The binder covers a broad patch on a bacterial protein annotated as catalytic, a surface of short helices and loops where aromatic side chains lie among charged and polar ones. The binder is a 69-residue miniprotein with three helices. Every structure and effect described here is predicted by computation, and none has been checked in the laboratory.

Target sequence: MEAKNRRRIFLWSGPRNISTALMYSFAQRNDTVVADEPLYGHYLSHSSAKPFHPGADEILSKMETDGEKVVEGMLGPQQKPVAFFKNMSHHLIQLDWQFMQAGANIILTRNPEEMLLSFSKVIDKPGMEDVGYAMQLKLVEYLQTMNLPFVVLDAKKVLMDPEGQLRKLCDFLGVPFEKRMLSWSKGPIPEDGLWAKFWYKNVHLSTGFQPYEKKEIVFPEHLLPLLGECQPIYERLVKHAL

Starting binder: NDDDDEWFEMMREPFRAMLRAYRRNGGGDNDEDLEDFWRFIFRNFFDDDFDDDDQLIRLKKIFDEVAKE

Predicted complex (target, then binder):
């Protein structure tokens, strides 16, 4: 009877973050099974994204699309004491959030100046929906209102000190830190989503967390209004950061 | 001799497939419609920071080239 070692971990990531690296890190643990975006089929079937996704038919035929059934699966029997669910925050559409009480919640966020600069390289006029800070604020406010356990991870802090941040995270989760979480072999893992063959090229070439590198670039003036909206949200999120 | 070069060339066919599906479902060919489609791709598939900005810029150029075919 080691109920204290049984854990469900829900990662809720914003865009342009290190969620897949965190999934690969947890996949190294002997006591953990990971899942790659189990809500993706639900998201595709209930959003405007479906008409534009060339692999949508394969995903919709192989992944569960009913969000309540996806949740039932995440709350179901675990093959290992720890289950780590890598999720994207924007996949939370048309779904009750009460299941989050059945585990520990991690909000993964990133400095908005760096996020918007990255977006501006390939998207001319990003909006709040693209960068997701309002959605992450809604999640934190829900978790606070419901008095549910959560922490925030800040991508920069993780990349600057992966061991220190993972030790703090494991303490919060009530699981032992394992040094094997700091590195992995090149190549895919069995839990990779159907989309990984196209999009995880750099993850598959990696063997651990990439060092943080600050970019010294002049911030585009046209993005200052959006930055002004995002920055106060980010500052509220990181008050809960490890 | 750069693994990145092979990856960029490999991505042309996925982008062609995405654009064929987009157009079959009534997607528009003007610059704003194609930019909206790129935004969808970017938001849903490039959510990890393993892909650096220079790679993303090259991928956008490849997407734009394929869209003009």
């Amino acid at each position: 009877m080691e109920a204290k070692n049984r854990r469900r971990i829900f990662l809720w990531s914003g865009p342009r973050n290190i969620s897949t690296a965190l999934m690969y890190s947890f996949a190294q643990r002997n006591d953990t099974v990971v899942a790659d975006e189990p809500l993706y089929g639900h998201y595709l079937s209930h959003s405007s994204a479906k008409p534009f996704h060339p692999g949508a038919d394969e995903i919709l035929s192989k992944m569960e699309t009913d969000g309540e059934k996806v949740v039932e699966g995440m709350l179901g029997p675990q093959q290992k004491p720890v289950a780590f669910f890598k999720n994207m925050s924007h996949h939370l559409i048309q779904l009750d959030w009460q299941f989050m009480q059945a585990g520990a919640n991690i909000i993964l966020t990133r400095n908005p100046e760096e996020m918007l600069l990255s977006f501006s390289k390939v998207i001319d006029k990003p909006g709040m929906e693209d960068v997701g800070y309002a959605m992450q604020l809604k999640l934190v406010e829900y978790l606070q209102t419901m008095n549910l356990p959560f922490v925030v991870l800040d991508a920069k802090k993780v990349l600057m000190d992966p061991e220190g941040q993972l030790r703090k995270l494991c303490d919060f989760l009530g699981v032992p830190f394992e040094k094997r979480m700091l590195s992995w072999s090149k190549g895919p893992i069995p839990e990779d989503g159907l989309w990984a063959k196209f999009w995880y090229k750099n993850v598959h070439l990696s063997t651990g967390f990439q060092p943080y590198e600050k970019k010294e670039i002049v911030f585009p003036e046209h993005l200052l209004p959006l930055l002004g909206e995002c920055q106060p949200i980010y500052e509220r999120l990181v008050k809960h950061a490890l | 001799n750069d693994d990145d070069d092979e990856w960029f060339e490999m991505m042309r066919e996925p982008f062609r497939a995405m654009l064929r599906a987009y157009r079959r479902n009534g997607g528009g060919d003007n610059d704003e419609d194609l930019e909206d489609f790129w935004r969808f791709i970017f938001r849903n598939f490039f959510d990890d920071d393993f892909d650096d900005d220079d790679q993303l810029i090259r991928l956008k150029k490849i997407f734009d080239e394929v869209a003009k075919e």

At the outset, binder helix 1 lies along target P51, F52, P54, F198 and W199, and helix 2 reaches from target F52 to V122, I123 and D130. An aspartate-rich loop then passes target R16 through A21, and helix 3 touches target K121 and N202. Each mutant carries one substitution and is compared with the template, the best design up to that point.

M18L, in helix 1, is predicted to be tolerated. Methionine rests against target P54 and W199, whereas the shorter, branched leucine makes no steady contact. That packing may be dispensable, or offset by a new salt bridge between binder R43 and target D130. The starting design remains the template.

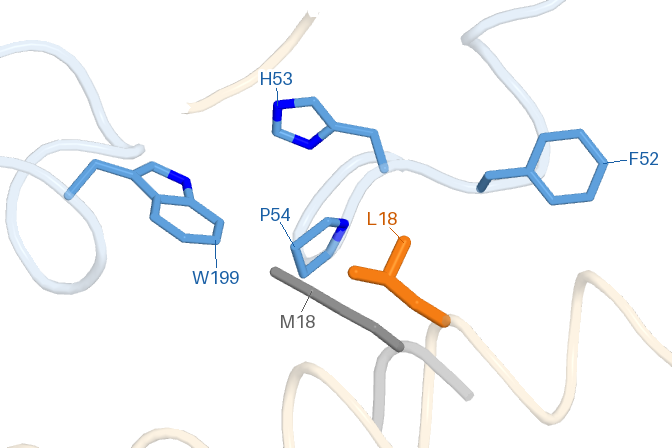
M18L near target F52, P54 and W199, with the old side chain gray, the new one orange and target residues blue. Only one of the repeated predictions is pictured each time, with dashes for its possible hydrogen bonds; the text goes by what most predictions agree on, which may be fewer bonds.

D52N, in the loop before helix 3, is expected to enhance affinity. The aspartate has no steady partner and the asparagine only grazes target N202, so direct contact explains little. Removing one charge from a run of aspartates may ease repulsion within the binder. Farther away, binder A21 and N25 now pack against target F52 in place of Y22, and binder P14 meets target P54. This mutant becomes the template.

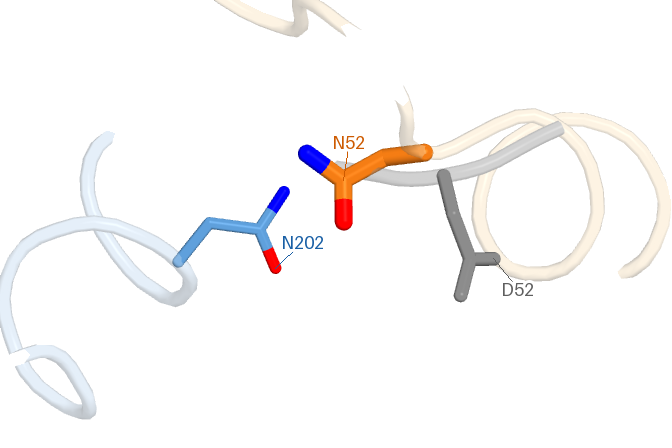
D52N beside target N202.

With F45W, at the end of helix 2, predicted binding is weaker. Phenylalanine fits among target A49, F52, H53 and W199, but tryptophan keeps only W199, and several helix 1 contacts rearrange. The larger ring system probably cannot sit in the same niche, so phenylalanine stays.

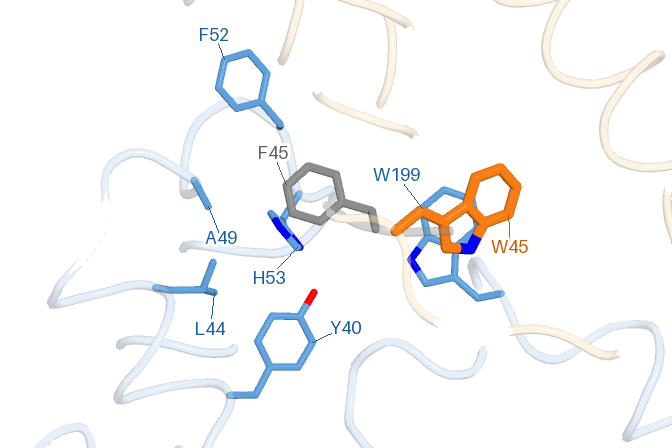
F45W among target A49, F52, H53 and W199.

D53A, at the start of helix 3, is predicted to be harmless. Alanine gives up a hydrogen bond to target S118 and a salt bridge to target K215, keeping only the packing against K121. Such polar contacts may earn little because water competes for both partners. The template is unchanged.

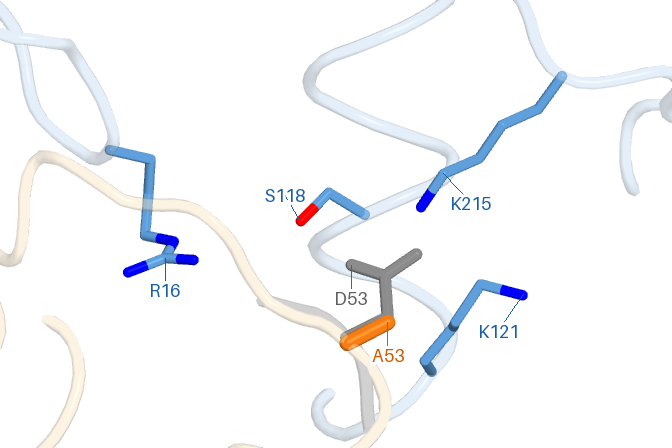
D53A with target S118, K121 and K215.

Near the N-terminus, D3S leaves predicted binding about the same. Aspartate and serine both just brush target K201, which suggests that this position lies on the fringe of the interface. Serine is not adopted.

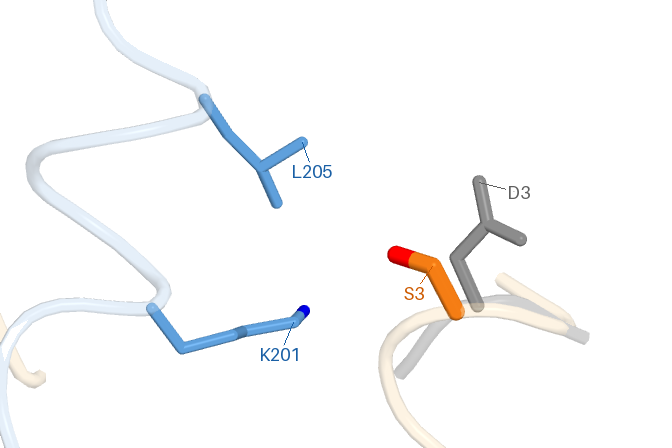
D3S near target K201 and L205.

The loop substitution D48E is predicted to be tolerated. The longer glutamate still hydrogen-bonds to target S19 and T20 but loses the bonds to their backbone. It reaches target Y200 and forms a salt bridge with K86, while also approaching the like-charged E37. Gains and losses appear to cancel, and the template keeps aspartate.

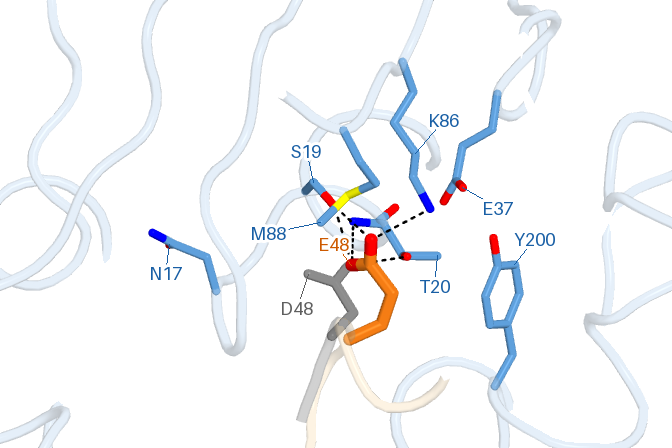
D48E with target S19, T20, E37, K86 and Y200.

N52L is expected to reduce affinity. Leucine packs against target N202 more closely than asparagine does, yet the helix 1 contacts with target F52 and P54 that arrived with D52N disappear. Since asparagine outperforms both aspartate and leucine, this loop position seems to prefer a side chain that is uncharged but still polar. Asparagine is retained.

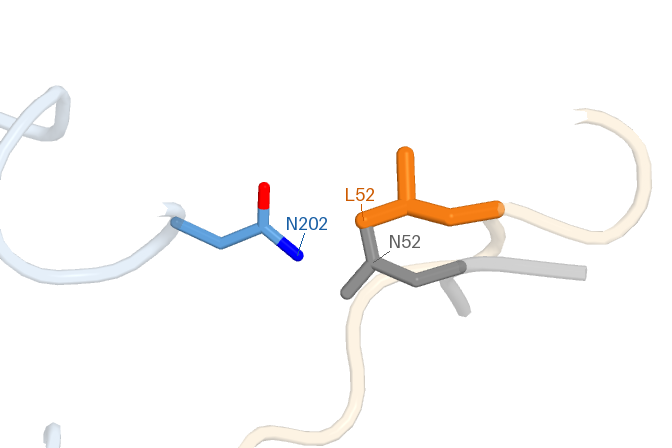
N52L next to target N202.

Y22F, in helix 1, is predicted to diminish binding. Either ring only skims target F52, and binder W7 even gains a hydrogen bond to the backbone of target F198, so the contacts do not account for the result. The template keeps tyrosine.

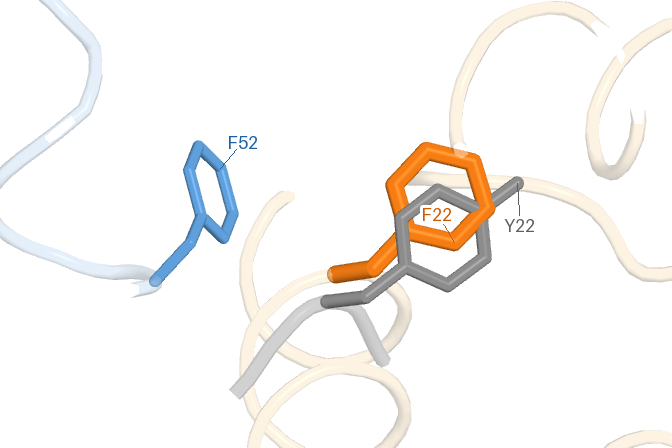
Y22F beside target F52.

F37Y, in helix 2, is predicted to be damaging. Tyrosine preserves the packing against target F52 and adds a hydrogen bond to its backbone, but the binder shifts on the target. Some new contacts form, while binder M11, F40 and R43 lose their packing against target F198, A49 and E129, respectively. Accommodating the hydroxyl may cost more than its bond returns, and the mutant is dropped.

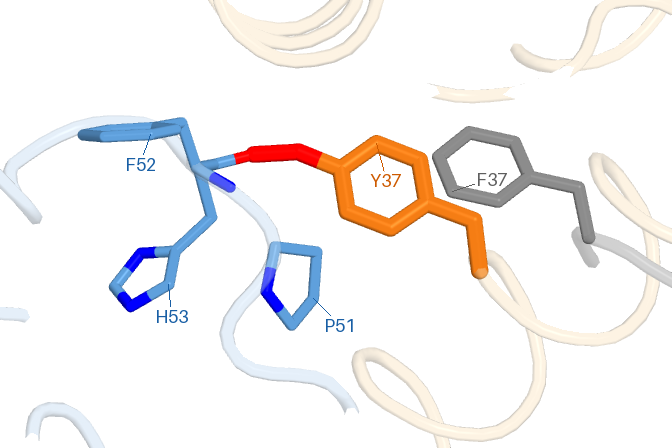
F37Y with target P51, F52 and H53.

Q55E, in helix 3, is expected to have little effect on affinity. Glutamate keeps the hydrogen bond that glutamine makes to target N202 and adds a salt bridge with target K201. A charge pair with a flexible surface lysine is often worth little, which may be the case here. Glutamine stays.

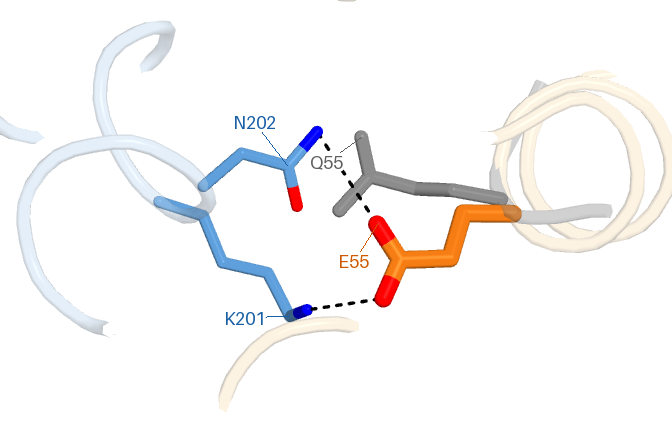
Q55E with target K201 and N202.

D48N is predicted to be harmless. The hydrogen bonds to target S19 and T20 vanish, and asparagine makes only glancing contact with target R16, N17, W199 and N202. Together with D48E, this suggests that the aspartate's bonding network matters less than its appearance implies. The substitution is not carried forward.

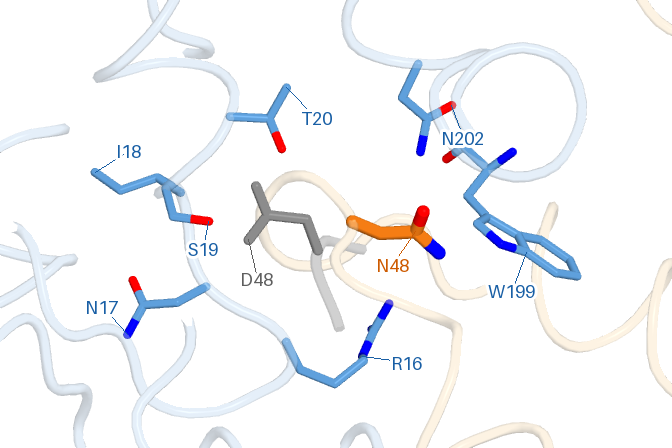
D48N near target R16, N17, S19, T20 and N202.

With D47E, just after helix 2, predicted binding is essentially unchanged. Both acids make a backbone hydrogen bond with target R16, pack against target M88 and sit close to the negative charge of target E37. An extra methylene leaves that electrostatic mismatch in place, and the template stands.

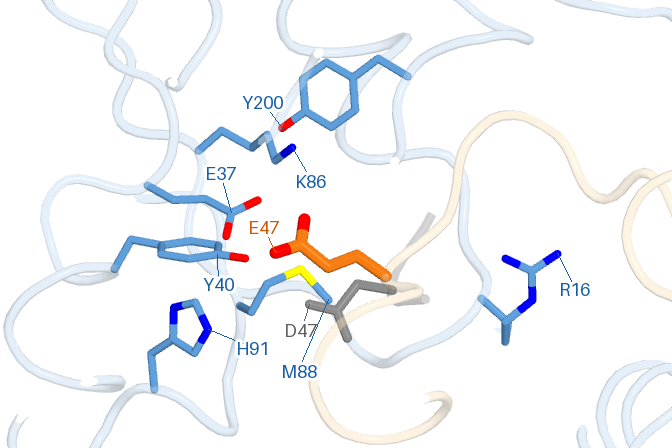
D47E with target R16, E37 and M88.

D49W, in the same loop, is predicted to be harmful. Aspartate lightly touches target R16, N17 and N202, whereas tryptophan packs against target A21, F209 and Q210 and bonds to N17 through its backbone. However, binder D47 loses its backbone bond with target R16, and binder P14 leaves target P54. The bulky ring may find room at its neighbors' expense, and it is not kept.

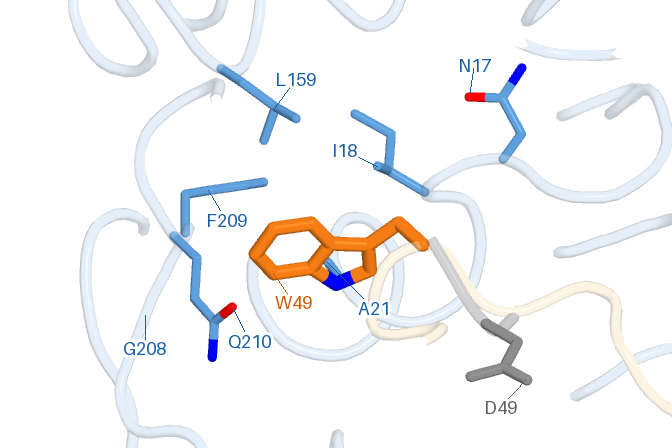
D49W with target N17, A21, F209 and Q210, the old binder superimposed on the new pose.

P14A is predicted to boost binding. Alanine touches the same target residues as proline, P54 and F198, but the preceding part of helix 1 gains contacts: binder W7 hydrogen-bonds to the backbone of target K197 and F198, and binder M10 packs against F198. Proline lacks the amide hydrogen that a helix needs, so alanine plausibly allows a more regular helix that lies better on the target. The template now carries D52N+P14A.

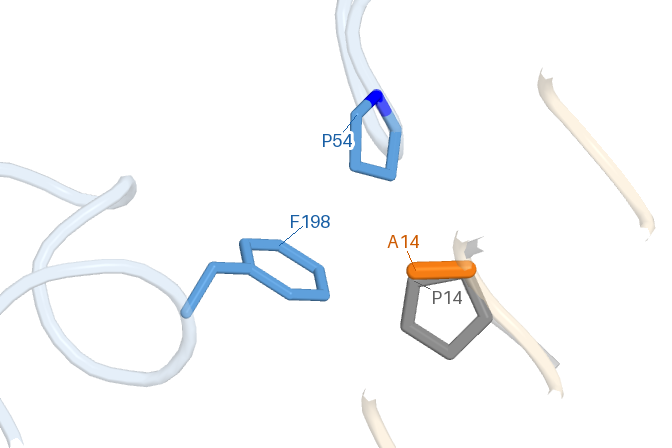
P14A with target P54 and F198.

In that helix, W7Y is predicted to be tolerated. Tyrosine loses the bond to the backbone of target K197 but keeps the one to F198, and it packs against both F198 and K201. Either aromatic ring with a hydrogen-bond donor seems adequate, and tryptophan remains.

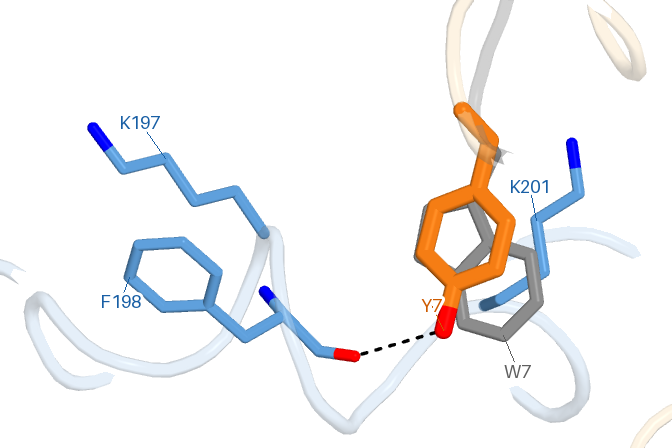
W7Y with target K197, F198 and K201.

D47R is predicted to be advantageous. Where aspartate faces the like charge of target E37, arginine forms a salt bridge with it, and its long side chain trades target M88 for packing against Y40, W195 and Y200. Binder D51 also gains a salt bridge with target K215. Since glutamate makes no difference here, the benefit probably comes from reversing the charge and placing a flat guanidinium group among aromatic rings. D47R joins the template.

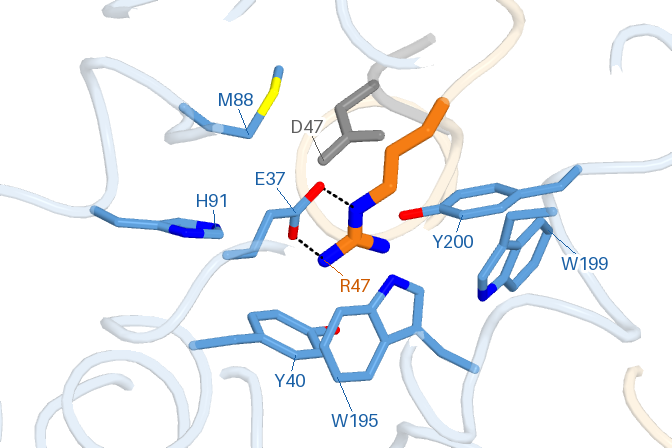
D47R among target E37, Y40, W195 and Y200.

D49N brings no clear change in predicted binding. In the current template, aspartate packs against target I18 and T20 and hydrogen-bonds to the backbone of T20 and A21, while asparagine merely grazes target R16 and N202. Given the result with tryptophan, small size may matter more here than charge or particular bonds. Aspartate is kept.

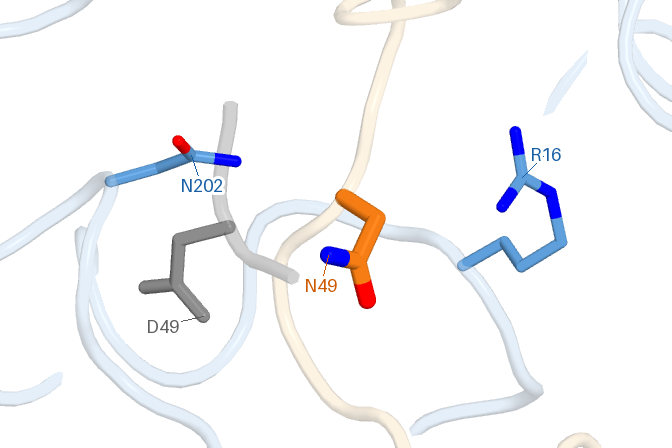
D49N near target R16 and N202, the old binder superimposed on the new pose.

D64L, in helix 3, is expected to leave affinity much as it is. Neither side chain has a steady contact with the target, and new contacts between binder E35 and target D124 bring no evident benefit. The template does not change.

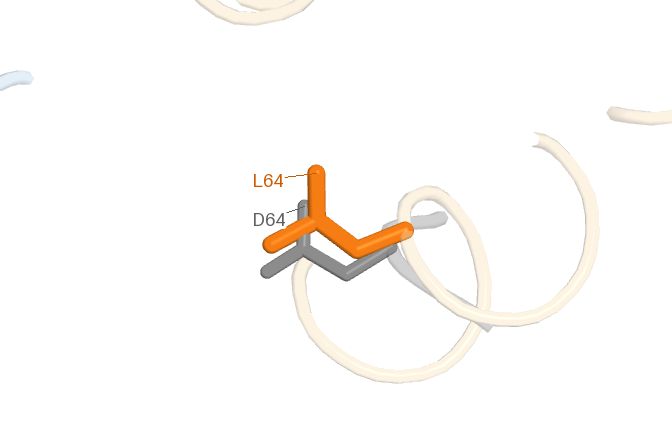
D64L, with no target residue close enough to be drawn.

The best design overall is P14A+D47R+D52N. Its predicted binding is far stronger than that of the starting binder, and its interface is modelled with confidence.

Final binder: NDDDDEWFEMMREAFRAMLRAYRRNGGGDNDEDLEDFWRFIFRNFFRDDFDNDDQLIRLKKIFDEVAKE

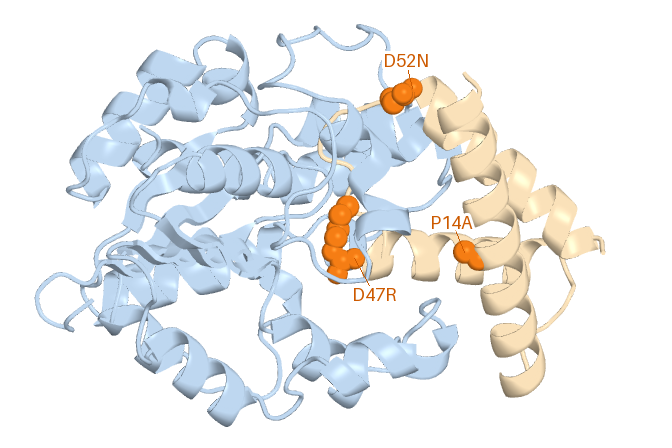
The final complex, with the target pale blue, the binder pale orange and the side chains that differ from the start as orange spheres.

The predictions favor a binder that covers this target's exposed hydrophobic residues with well-fitted side chains. Binder F37, F40 and F45 gather around target F52, with phenylalanine preferred to tyrosine at 37 and to tryptophan at 45. Binder M11 and F46 meet target W199, W38 and F42 cover target V122 and I123, and F50 lies against target A21 and V203, although these positions have not been varied. Helix 1 does best with alanine in place of proline at 14, an aromatic hydrogen-bond donor at 7 and tyrosine at 22.

In the binder's loop, the models favor arginine at 47, facing target E37 and its aromatic neighbors, a small polar residue at 49 and a neutral polar one at 52. Binder D51 pairs with target R16, R110 and K215, and binder R39 and R43 with the acidic patch at target E129 and D130, while positions 3, 48, 53, 55 and 64 accept the substitutions tried. The predictions argue against an acid facing target E37, extra bulk at binder positions 45 and 49, leucine at 52, and a new hydrogen bond that comes at the price of displacing the binder.